Researcher: The target is the prophage CP4-57 regulatory protein AlpA from Micromonosporaceae: MTRIPLMAIGEIRGRLGVGETRARVIVKRPGFPEPVWELSTGRVWLADEVEAWIAANRPDVAEPAEGDAGQ

The starting binder is a nanobody, numbered sequentially rather than by an antibody scheme: QVQLVESGGGLVQAGGSLKVSCAASGRTISGYAMAWFRQAPGKEREFVSGISNEGDTGYADSVKGRFTISRDNTKNTVSLQMDSLKPEDTAVYYCAAIRADGGGEVYSLEIDYWGQGTQVTVSS

Here is the predicted structure of the unmutated complex.
């Protein structure tokens, strides 16, 4: 089973455990990864880059809870 | 159910070119964003390139300027032209169909279908 290697804003918000407005602020921070693919209807990020950012910047949420469906 | 079948892989010398193609059966790819991923031995599957139904393209930094993605909804195919190949491009290349909302902001992504992969080997 392969992991989904991409995230949109909804996946990022869920991973961070924050509301949509807060997530949109966080993704604009200077150290946050750049989108890899800009669709006319939104932005797409590399999941590995987002997870690396979380590990470095949000250690409080860095590891998914045991039993997380998002392996 | 949709099946995605990749083809066009092979052995090529560094500096050479190769085109891989992805054909969908059972359903049109119209309405899907399509993407190529690759996985080298011992590494995680990584994004290579994507193309939306509207034609917006994205490329991983490691392939920009060398790879060109295209789609042909009439033939129900997506292709990746790979030029200036390097040994580091050696991998199994996978095609994927991504559900993207039409008309609204993309909020979440689902990969509905994956292909079985085609091997690309670049010798030095």
């Amino acid at each position: 089973m392969t992991r989904i290697p991409l995230m949109a804003i909804g996946e990022i918000r869920g991973r961070l455990g924050v509301g949509e407005t807060r997530a949109r602020v966080i993704v604009k921070r200077p150290g946050f990864p750049e989108p890899v693919w800009e669709l006319s209807t939104g932005r797409v990020w590399l999941a590995d880059e987002v997870e690396a950012w979380i590990a470095a910047n949000r250690p409080d949420v860095a590891e998914p809870a045991e039993g997380d469906a998002g392996q | 159910q949709v099946q995605l079948v990749e083809s066009g892989g092979g052995l090529v010398q560094a500096g050479g070119s190769l085109k891989v193609s992805c054909a969908a059966s059972g359903r049109t790819i119209s309405g899907y964003a399509m993407a190529w991923f690759r996985q080298a031995p011992g590494k995680e599957r990584e994004f290579v390139s994507g193309i939306s139904n509207e034609g917006d393209t994205g490329y991983a930094d490691s392939v920009k300027g060398r790879f060109t993605i295209s789609r042909d909804n009439t033939k129900n195919t997506v292709s990746l032209q790979m030029d200036s190949l390097k040994p580091e491009d050696t991998a199994v290349y996978y095609c994927a169909a991504i559900r993207a909302d039409g008309g609204g902001e993309v909020y979440s992504l689902e990969i509905d279908y994956w292909g079985q992969g085609t091997q690309v080997t670049v010798s030095s």

Where do they meet?

Modeller: Binder framework residues Phe37 and Phe47 cover a hydrophobic patch around target Leu6 and Trp37. CDR2 runs beside target Val36 to Ser40, while CDR3 reaches target Ile4 to Glu11 and the helical arginines Arg13 and Arg24. All structures and outcomes here are computed estimates, still to be confirmed by experiment. Each step is compared with the reference, the best design so far.

Researcher: Take Tyr107 to Gly, Leu109 to Ser and Ile111 to Ser in CDR3. Tyr107 contacts target Ile9, Gly10, Arg13 and Glu20, Leu109 nestles among target Leu6, Met7, Ala8 and Val44, and Ile111 meets target Ile4. Is this step expected to enhance or reduce affinity?

Modeller: It is expected to reduce it. No reliable pose emerges, so I can only infer that the smaller side chains give up useful nonpolar contact.

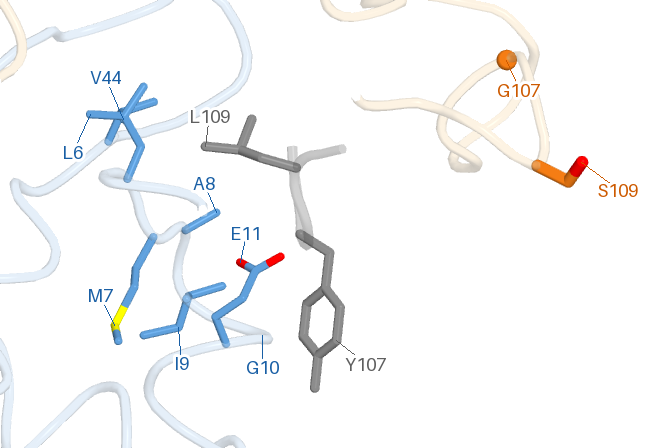
Tyr107 to Gly and Leu109 to Ser overlaid on the reference pose, with old side chains gray, new ones orange, and target Leu6 to Glu11 and Val44 blue. Each close-up shows one of several predicted models, with close polar atoms joined by dashes; the text follows the consensus of the predictions, so the two can differ.

Researcher: In CDR2, Glu54 grazes target Ser40. Does the Glu54 to Asp variant retain, exceed or fall short of the reference's predicted binding?

Modeller: It retains it, and the mutation is not kept. Asp54 hydrogen-bonds to target Ser40, perhaps gaining little over bonding to water.

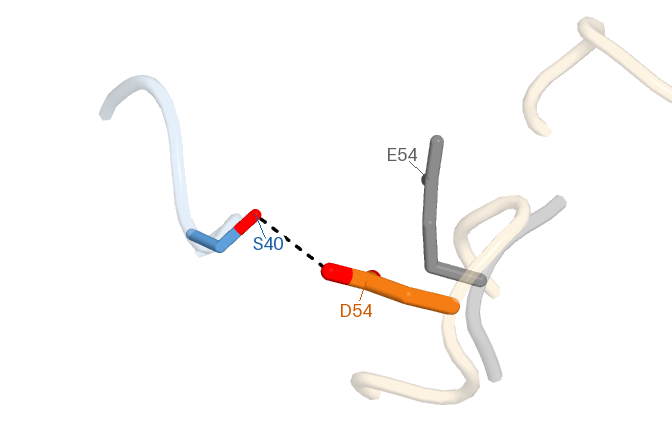
Glu54 to Asp beside target Ser40.

Researcher: Ala33 in CDR1 rests against target Trp37, Gly58 in CDR2 skims target Val36 and Trp37, and binder Leu109 sits by target Leu6 and Val44. With Ala33 to Val, Gly58 to Lys and Leu109 to Val, would the modelled complex be more or less stable?

Modeller: Less stable. The binder's placement is uncertain, and the loss cannot be assigned to any one mutation.

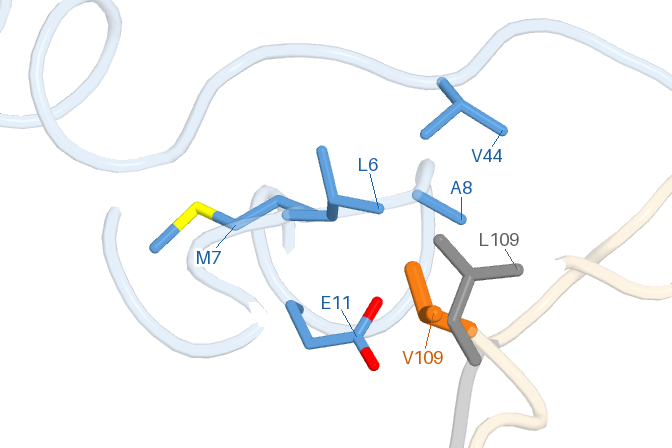
Leu109 to Val among target Leu6, Met7, Ala8, Glu11 and Val44.

Researcher: Now Glu54 to Asp, Asp56 to Trp and Asp112 to Ala. Glu54 is near target Ser40. Asp56 touches target Leu39 and hydrogen-bonds to target Trp37 and Ser40, while Asp112 in CDR3 has no lasting contact. Do these make the predicted association less stable?

Modeller: No, it becomes more stable, and this is the new reference. Trp56 keeps the backbone bond to target Trp37 and lies over target Leu39 and Ser40, while Asp54 bonds to that serine. Since Asp54 alone changes little, the broad indole ring is a plausible cause, though Ala112 may contribute.

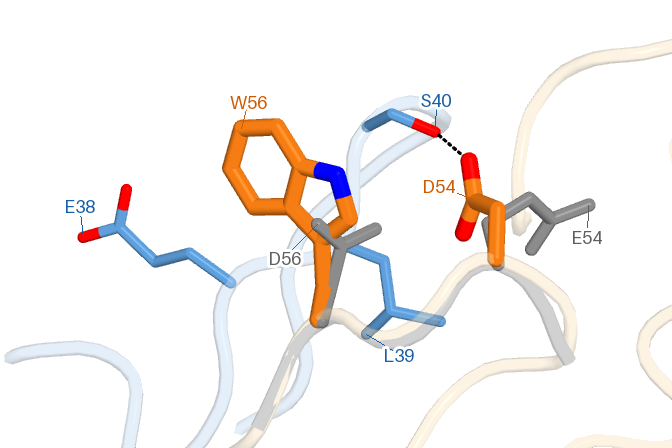
Asp56 to Trp and Glu54 to Asp beside target Glu38, Leu39 and Ser40.

Researcher: Ser52 in CDR2 leans on target Leu39. Is the Ser52 to Met variant predicted to bind less or more avidly than the reference?

Modeller: Far less avidly, with no dependable pose. Methionine may be too long for the space beside target Leu39.

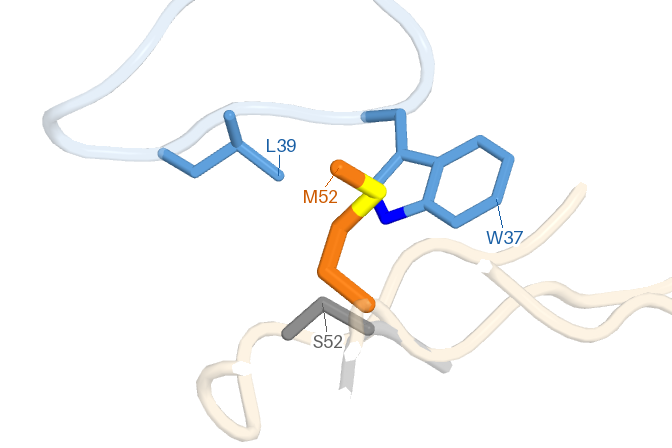
Ser52 to Met near target Trp37 and Leu39.

Researcher: Binder Gly58 only brushes target Val36 and Trp37. Is Gly58 to Arg expected to enhance or reduce affinity?

Modeller: A large reduction is expected. The binder cannot be placed with confidence, but glycine's light contact may reflect a close approach with no room for a side chain.

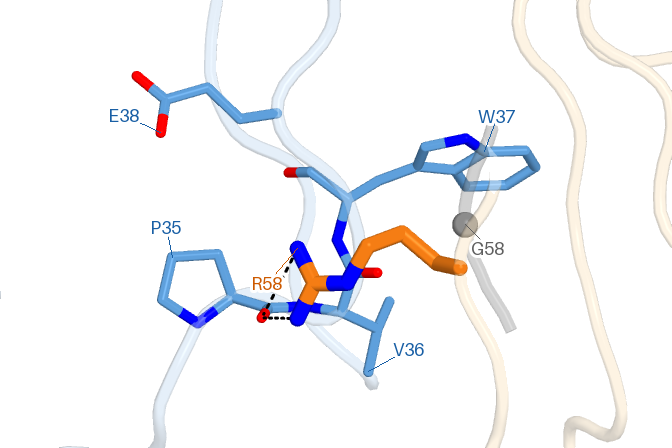
Gly58 to Arg beside target Pro35, Val36, Trp37 and Glu38.

Researcher: Consider Gly58 to Trp, Tyr59 to Phe and Ser108 to Arg. The old contacts are all faint: Gly58 with target Val36 and Trp37, Tyr59 with target Val36, and Ser108 with target Ala8 and Glu11. Does predicted binding match, exceed or fall short of the reference?

Modeller: It falls far short, and the pose is unresolved. Crowding at binder position 58 would fit the previous step, although the mutations are not separated here.

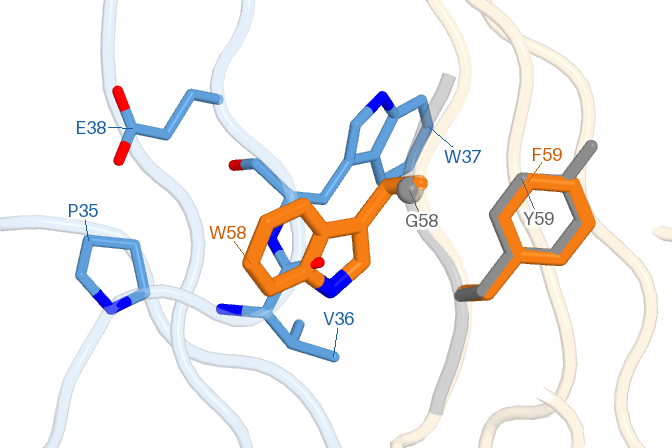
Gly58 to Trp and Tyr59 to Phe overlaid on the reference pose, beside target Pro35 to Glu38.

Researcher: If Ser108 to Lys went into CDR3 alone, at that faint contact with target Ala8 and Glu11, would the modelled complex be more or less stable?

Modeller: About equally stable, so Ser108 stays. The lysine lies along target Gly10 and Glu11, suggesting that the position has room for a long side chain but gains little from it.

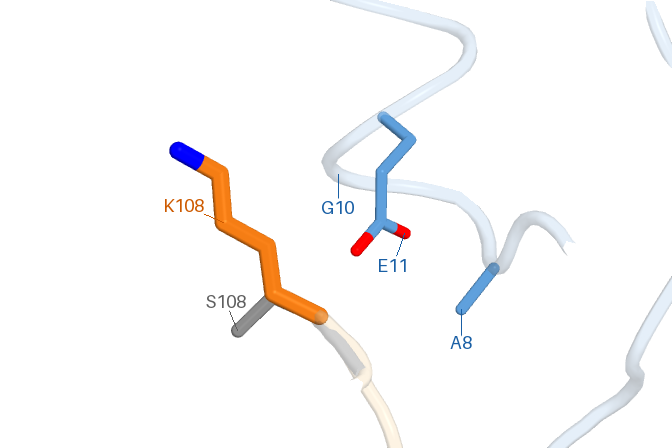
Ser108 to Lys near target Ala8, Gly10 and Glu11.

Researcher: Binder Tyr107 touches target Ile9, Gly10 and Glu20 and hydrogen-bonds to target Arg13, while neighbouring Ser108 skims target Glu11. Do Tyr107 to Val and Ser108 to Arg make the predicted association less stable?

Modeller: Yes, it becomes less stable. Val107 keeps the contact with target Ile9 and a backbone bond to target Gly10, but reaches neither Arg13 nor Glu20. Arg108 rests on target Glu11. The lost reach may matter, though the new arginine could share the blame.

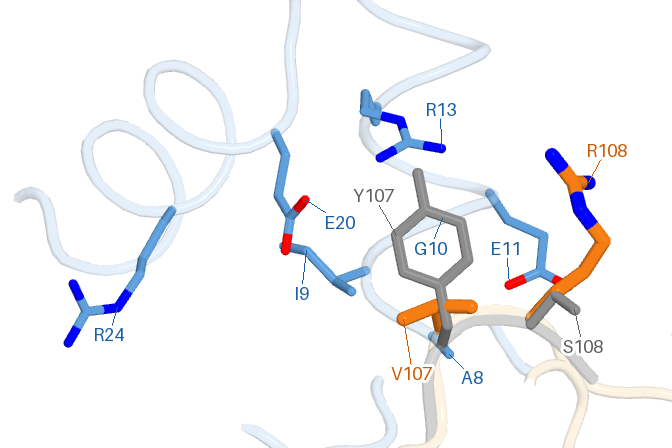
Tyr107 to Val and Ser108 to Arg near target Ile9, Gly10, Glu11, Arg13 and Glu20.

Researcher: Binder Ala33 sits against target Trp37. Is the Ala33 to Leu variant predicted to bind less or more avidly?

Modeller: More avidly, and it becomes the reference. Leu33 spans target Trp37 and Leu39, probably filling this hydrophobic patch more completely. Binder Val106 also gains contact with target Leu39, while binder Ser52 and Ile98 ease away from the patch.

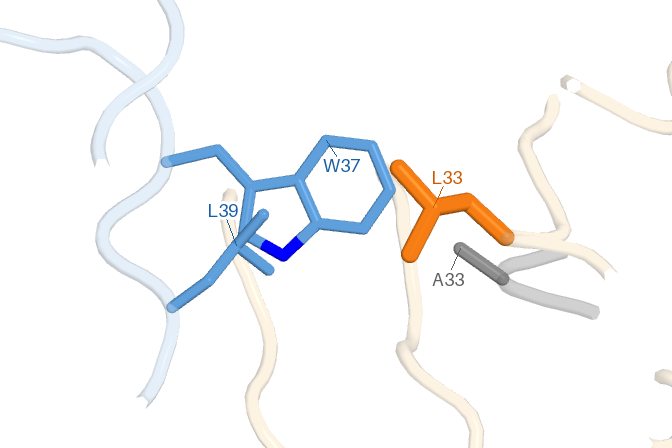
Ala33 to Leu beside target Trp37 and Leu39.

Researcher: Binder Ser52 now only grazes target Trp37 and Leu39, and Tyr107 still contacts target Ile9, Gly10, Arg13 and Glu20. Are Ser52 to Asp and Tyr107 to Asp together expected to enhance or reduce affinity?

Modeller: They are expected to enhance it, and both enter the reference. Asp52 hydrogen-bonds to the backbone and side chain of target Ser40. Asp107 keeps the backbone bond to target Gly10 and forms a salt bridge with target Arg13, while binder Glu105 gains one with target Arg43. Short acidic side chains seem to suit these hydrogen-bond donors and positive charges, but neither mutation can take sole credit.

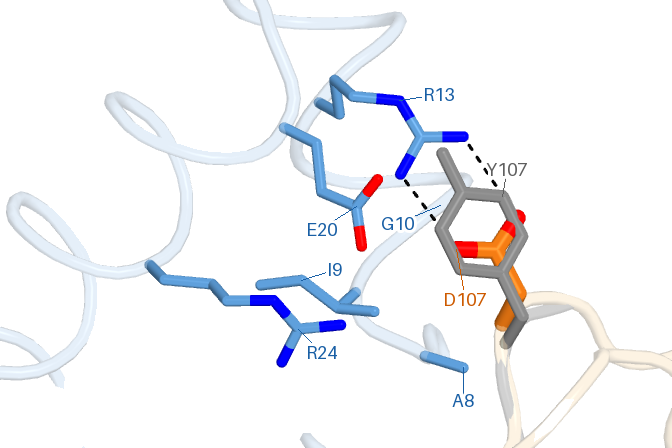
Tyr107 to Asp near target Gly10, Arg13, Glu20 and Arg24.

Researcher: Binder Gly58 still skims target Val36 and Trp37. Does the Gly58 to Ser variant retain, exceed or fall short of the reference's predicted binding?

Modeller: It falls far short. Ser58 hydrogen-bonds to the backbone of target Val36 and presses against target Trp37, so the contacts do not explain the loss. Perhaps the position needs glycine's tiny size or backbone freedom.

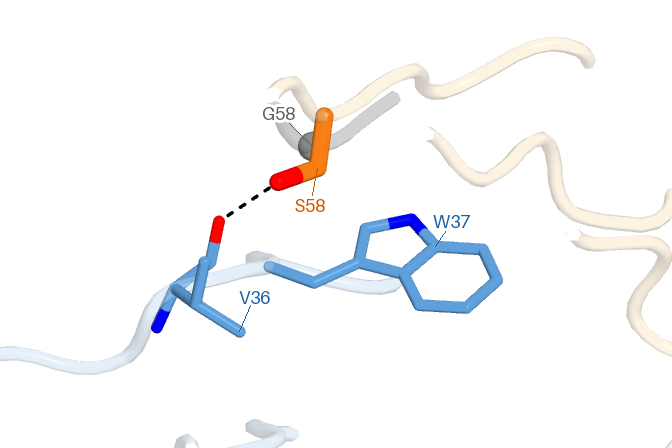
Gly58 to Ser beside target Val36 and Trp37.

Researcher: Gly50 and Ile51 in CDR2 make only glancing contact with target Trp37. With Gly50 to Arg and Ile51 to Val, would the modelled complex be more or less stable?

Modeller: Much less stable, with no trustworthy pose. A large, charged arginine may not fit beside target Trp37, though its effect is not separated from the valine's.

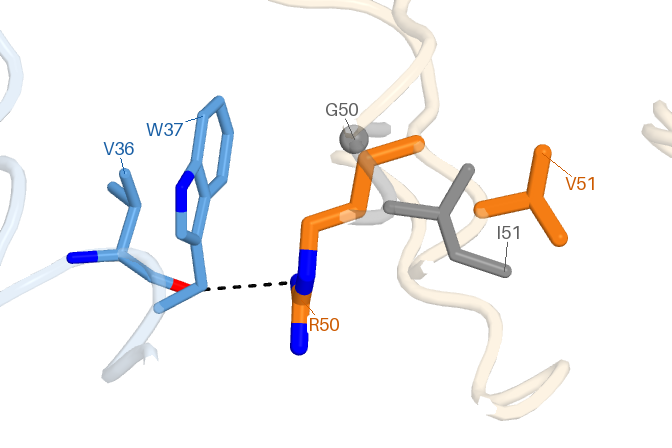
Gly50 to Arg and Ile51 to Val near target Val36 and Trp37.

Researcher: Binder Gly58 lies by target Val36 and Trp37, and Leu109 among target Leu6, Met7, Ala8 and Val44. Do Gly58 to Phe and Leu109 to Val make the predicted association less stable?

Modeller: Yes, far less stable, and the placement is unclear. Replacing the glycine could be enough, given the earlier steps, and valine may also underfill the leucine's niche.

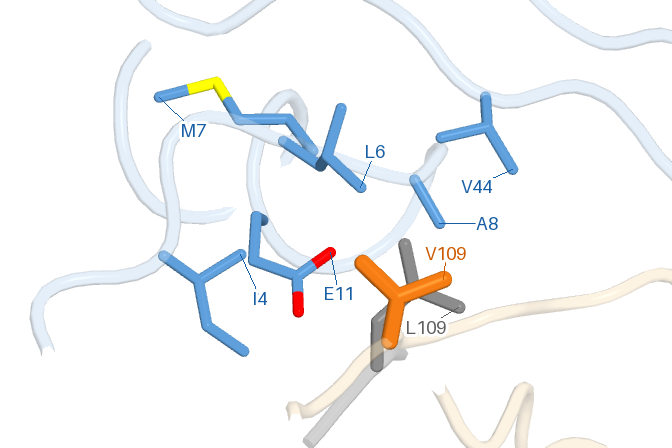
Leu109 to Val near target Ile4, Leu6, Met7, Ala8 and Val44.

Researcher: Glu110 in CDR3 just reaches target Ile4. Is the Glu110 to Asp variant predicted to bind less or more avidly?

Modeller: About equally avidly, so the reference stands. Asp110 has no persistent target contact, which suggests the original touch contributes little.

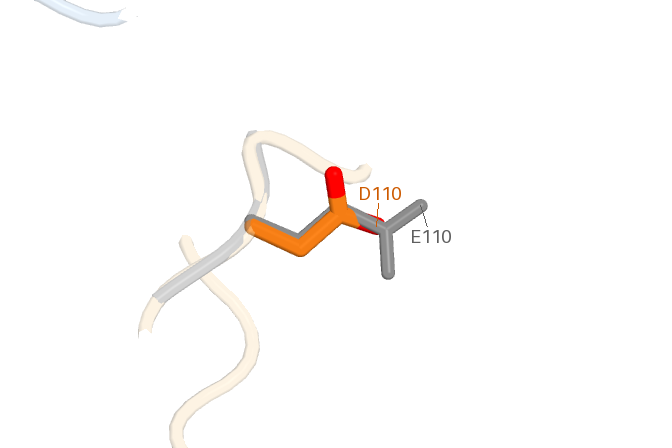
Glu110 to Asp, with no target residue close enough to draw.

Researcher: Binder Trp56 covers target Leu39 and Ser40, and its backbone bonds to target Trp37. Is Trp56 to Ile expected to enhance or reduce affinity?

Modeller: It is expected to reduce it sharply. Ile56 keeps the backbone bond and the contact with target Leu39 but loses target Ser40. Hydrophobicity alone seems insufficient, and the ring's broad, flat shape probably matters.

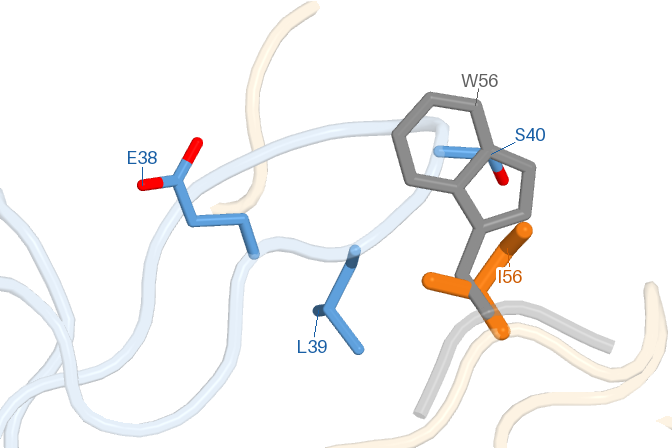
Trp56 to Ile beside target Glu38, Leu39 and Ser40.

Researcher: Take Thr57 to Gln, Gly58 to Ser and Glu105 to Asp. Thr57 and Gly58 skim the target strand around Trp37, while Glu105 in CDR3 forms salt bridges with target Arg24 and Arg43. Does predicted binding match, exceed or fall short of the reference?

Modeller: It falls far short. Gln57 remains marginal, Ser58 again bonds to target Val36, and Asp105 loses the salt bridges, presumably for lack of length. Ser58 alone already brings a large loss, so the cost of Asp105 is uncertain.

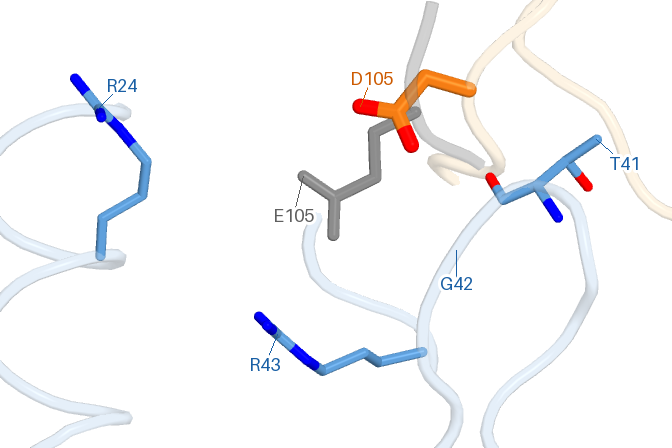
Glu105 to Asp near target Arg24, Thr41, Gly42 and Arg43.

Researcher: Binder Gly50, Thr57 and, in CDR3, Ile98 all lightly contact target Trp37. With Gly50 to Met, Thr57 to Ser and Ile98 to Tyr, would the modelled complex be more or less stable?

Modeller: Far less stable. No convincing pose is available, but added bulk at binder positions 50 and 98 may crowd that tryptophan.

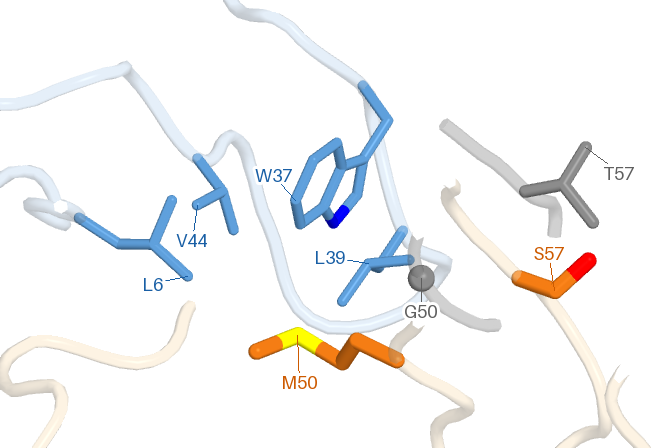
Gly50 to Met and Thr57 to Ser near target Leu6, Trp37, Leu39 and Val44.

Researcher: Binder Asp52 hydrogen-bonds to target Ser40. Does Asp52 to Tyr make the predicted association less stable?

Modeller: Yes, much less stable. Tyr52 trades those bonds for contact with target Leu39, which binder Leu33 loses, and binder Glu105 no longer pairs with target Arg43. As with methionine, bulk here probably disturbs the surrounding fit.

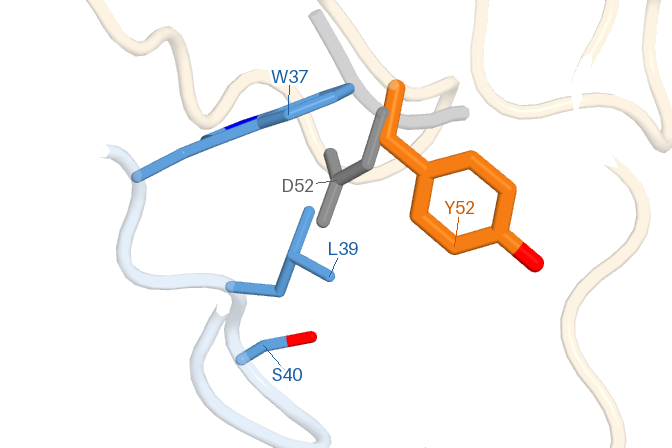
Asp52 to Tyr beside target Trp37, Leu39 and Ser40.

Researcher: Which design is best overall?

Modeller: The one carrying Ala33 to Leu, Ser52 to Asp, Glu54 to Asp, Asp56 to Trp, Tyr107 to Asp and Asp112 to Ala. It is predicted to bind far better than the start, with a confidently modelled interface: QVQLVESGGGLVQAGGSLKVSCAASGRTISGYLMAWFRQAPGKEREFVSGIDNDGWTGYADSVKGRFTISRDNTKNTVSLQMDSLKPEDTAVYYCAAIRADGGGEVDSLEIAYWGQGTQVTVSS

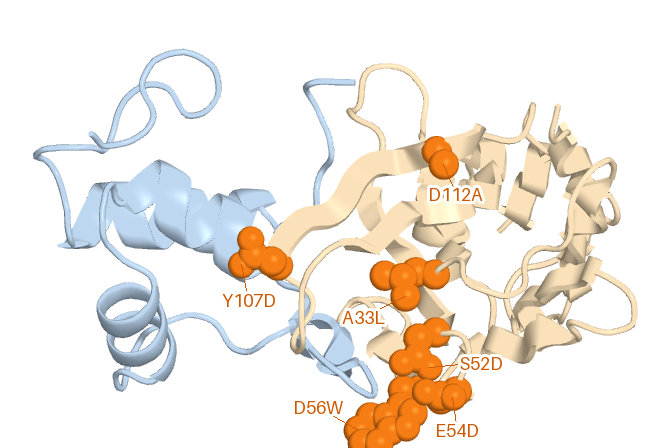
The final complex, with the target pale blue, the binder pale orange and side chains that differ from the start as orange spheres.

Researcher: What does this target want from a binder?

Modeller: The predictions favor hydrophobic cover for target Trp37 and Leu39, with leucine at binder position 33 and a broad tryptophan at 56. Binder Phe37, Phe47, Leu109 and Ile111 cover the adjoining patch around target Ile4 and Leu6, though no step isolates their contributions.

Around that core, they favor acidic side chains of suitable length: binder Asp52 at target Ser40, Asp107 at target Arg13, and the longer Glu105 between target Arg24 and Arg43. Support for the last two comes from contacts and combined mutations. Binder positions 54, 108 and 110 seem indifferent to the single mutations tried.

The predictions favor keeping binder Gly58, where even serine is costly despite adding contacts, and probably Gly50 too. They argue against bulk at position 52, replacing the ring at 56 with isoleucine and, more tentatively, shrinking Leu109.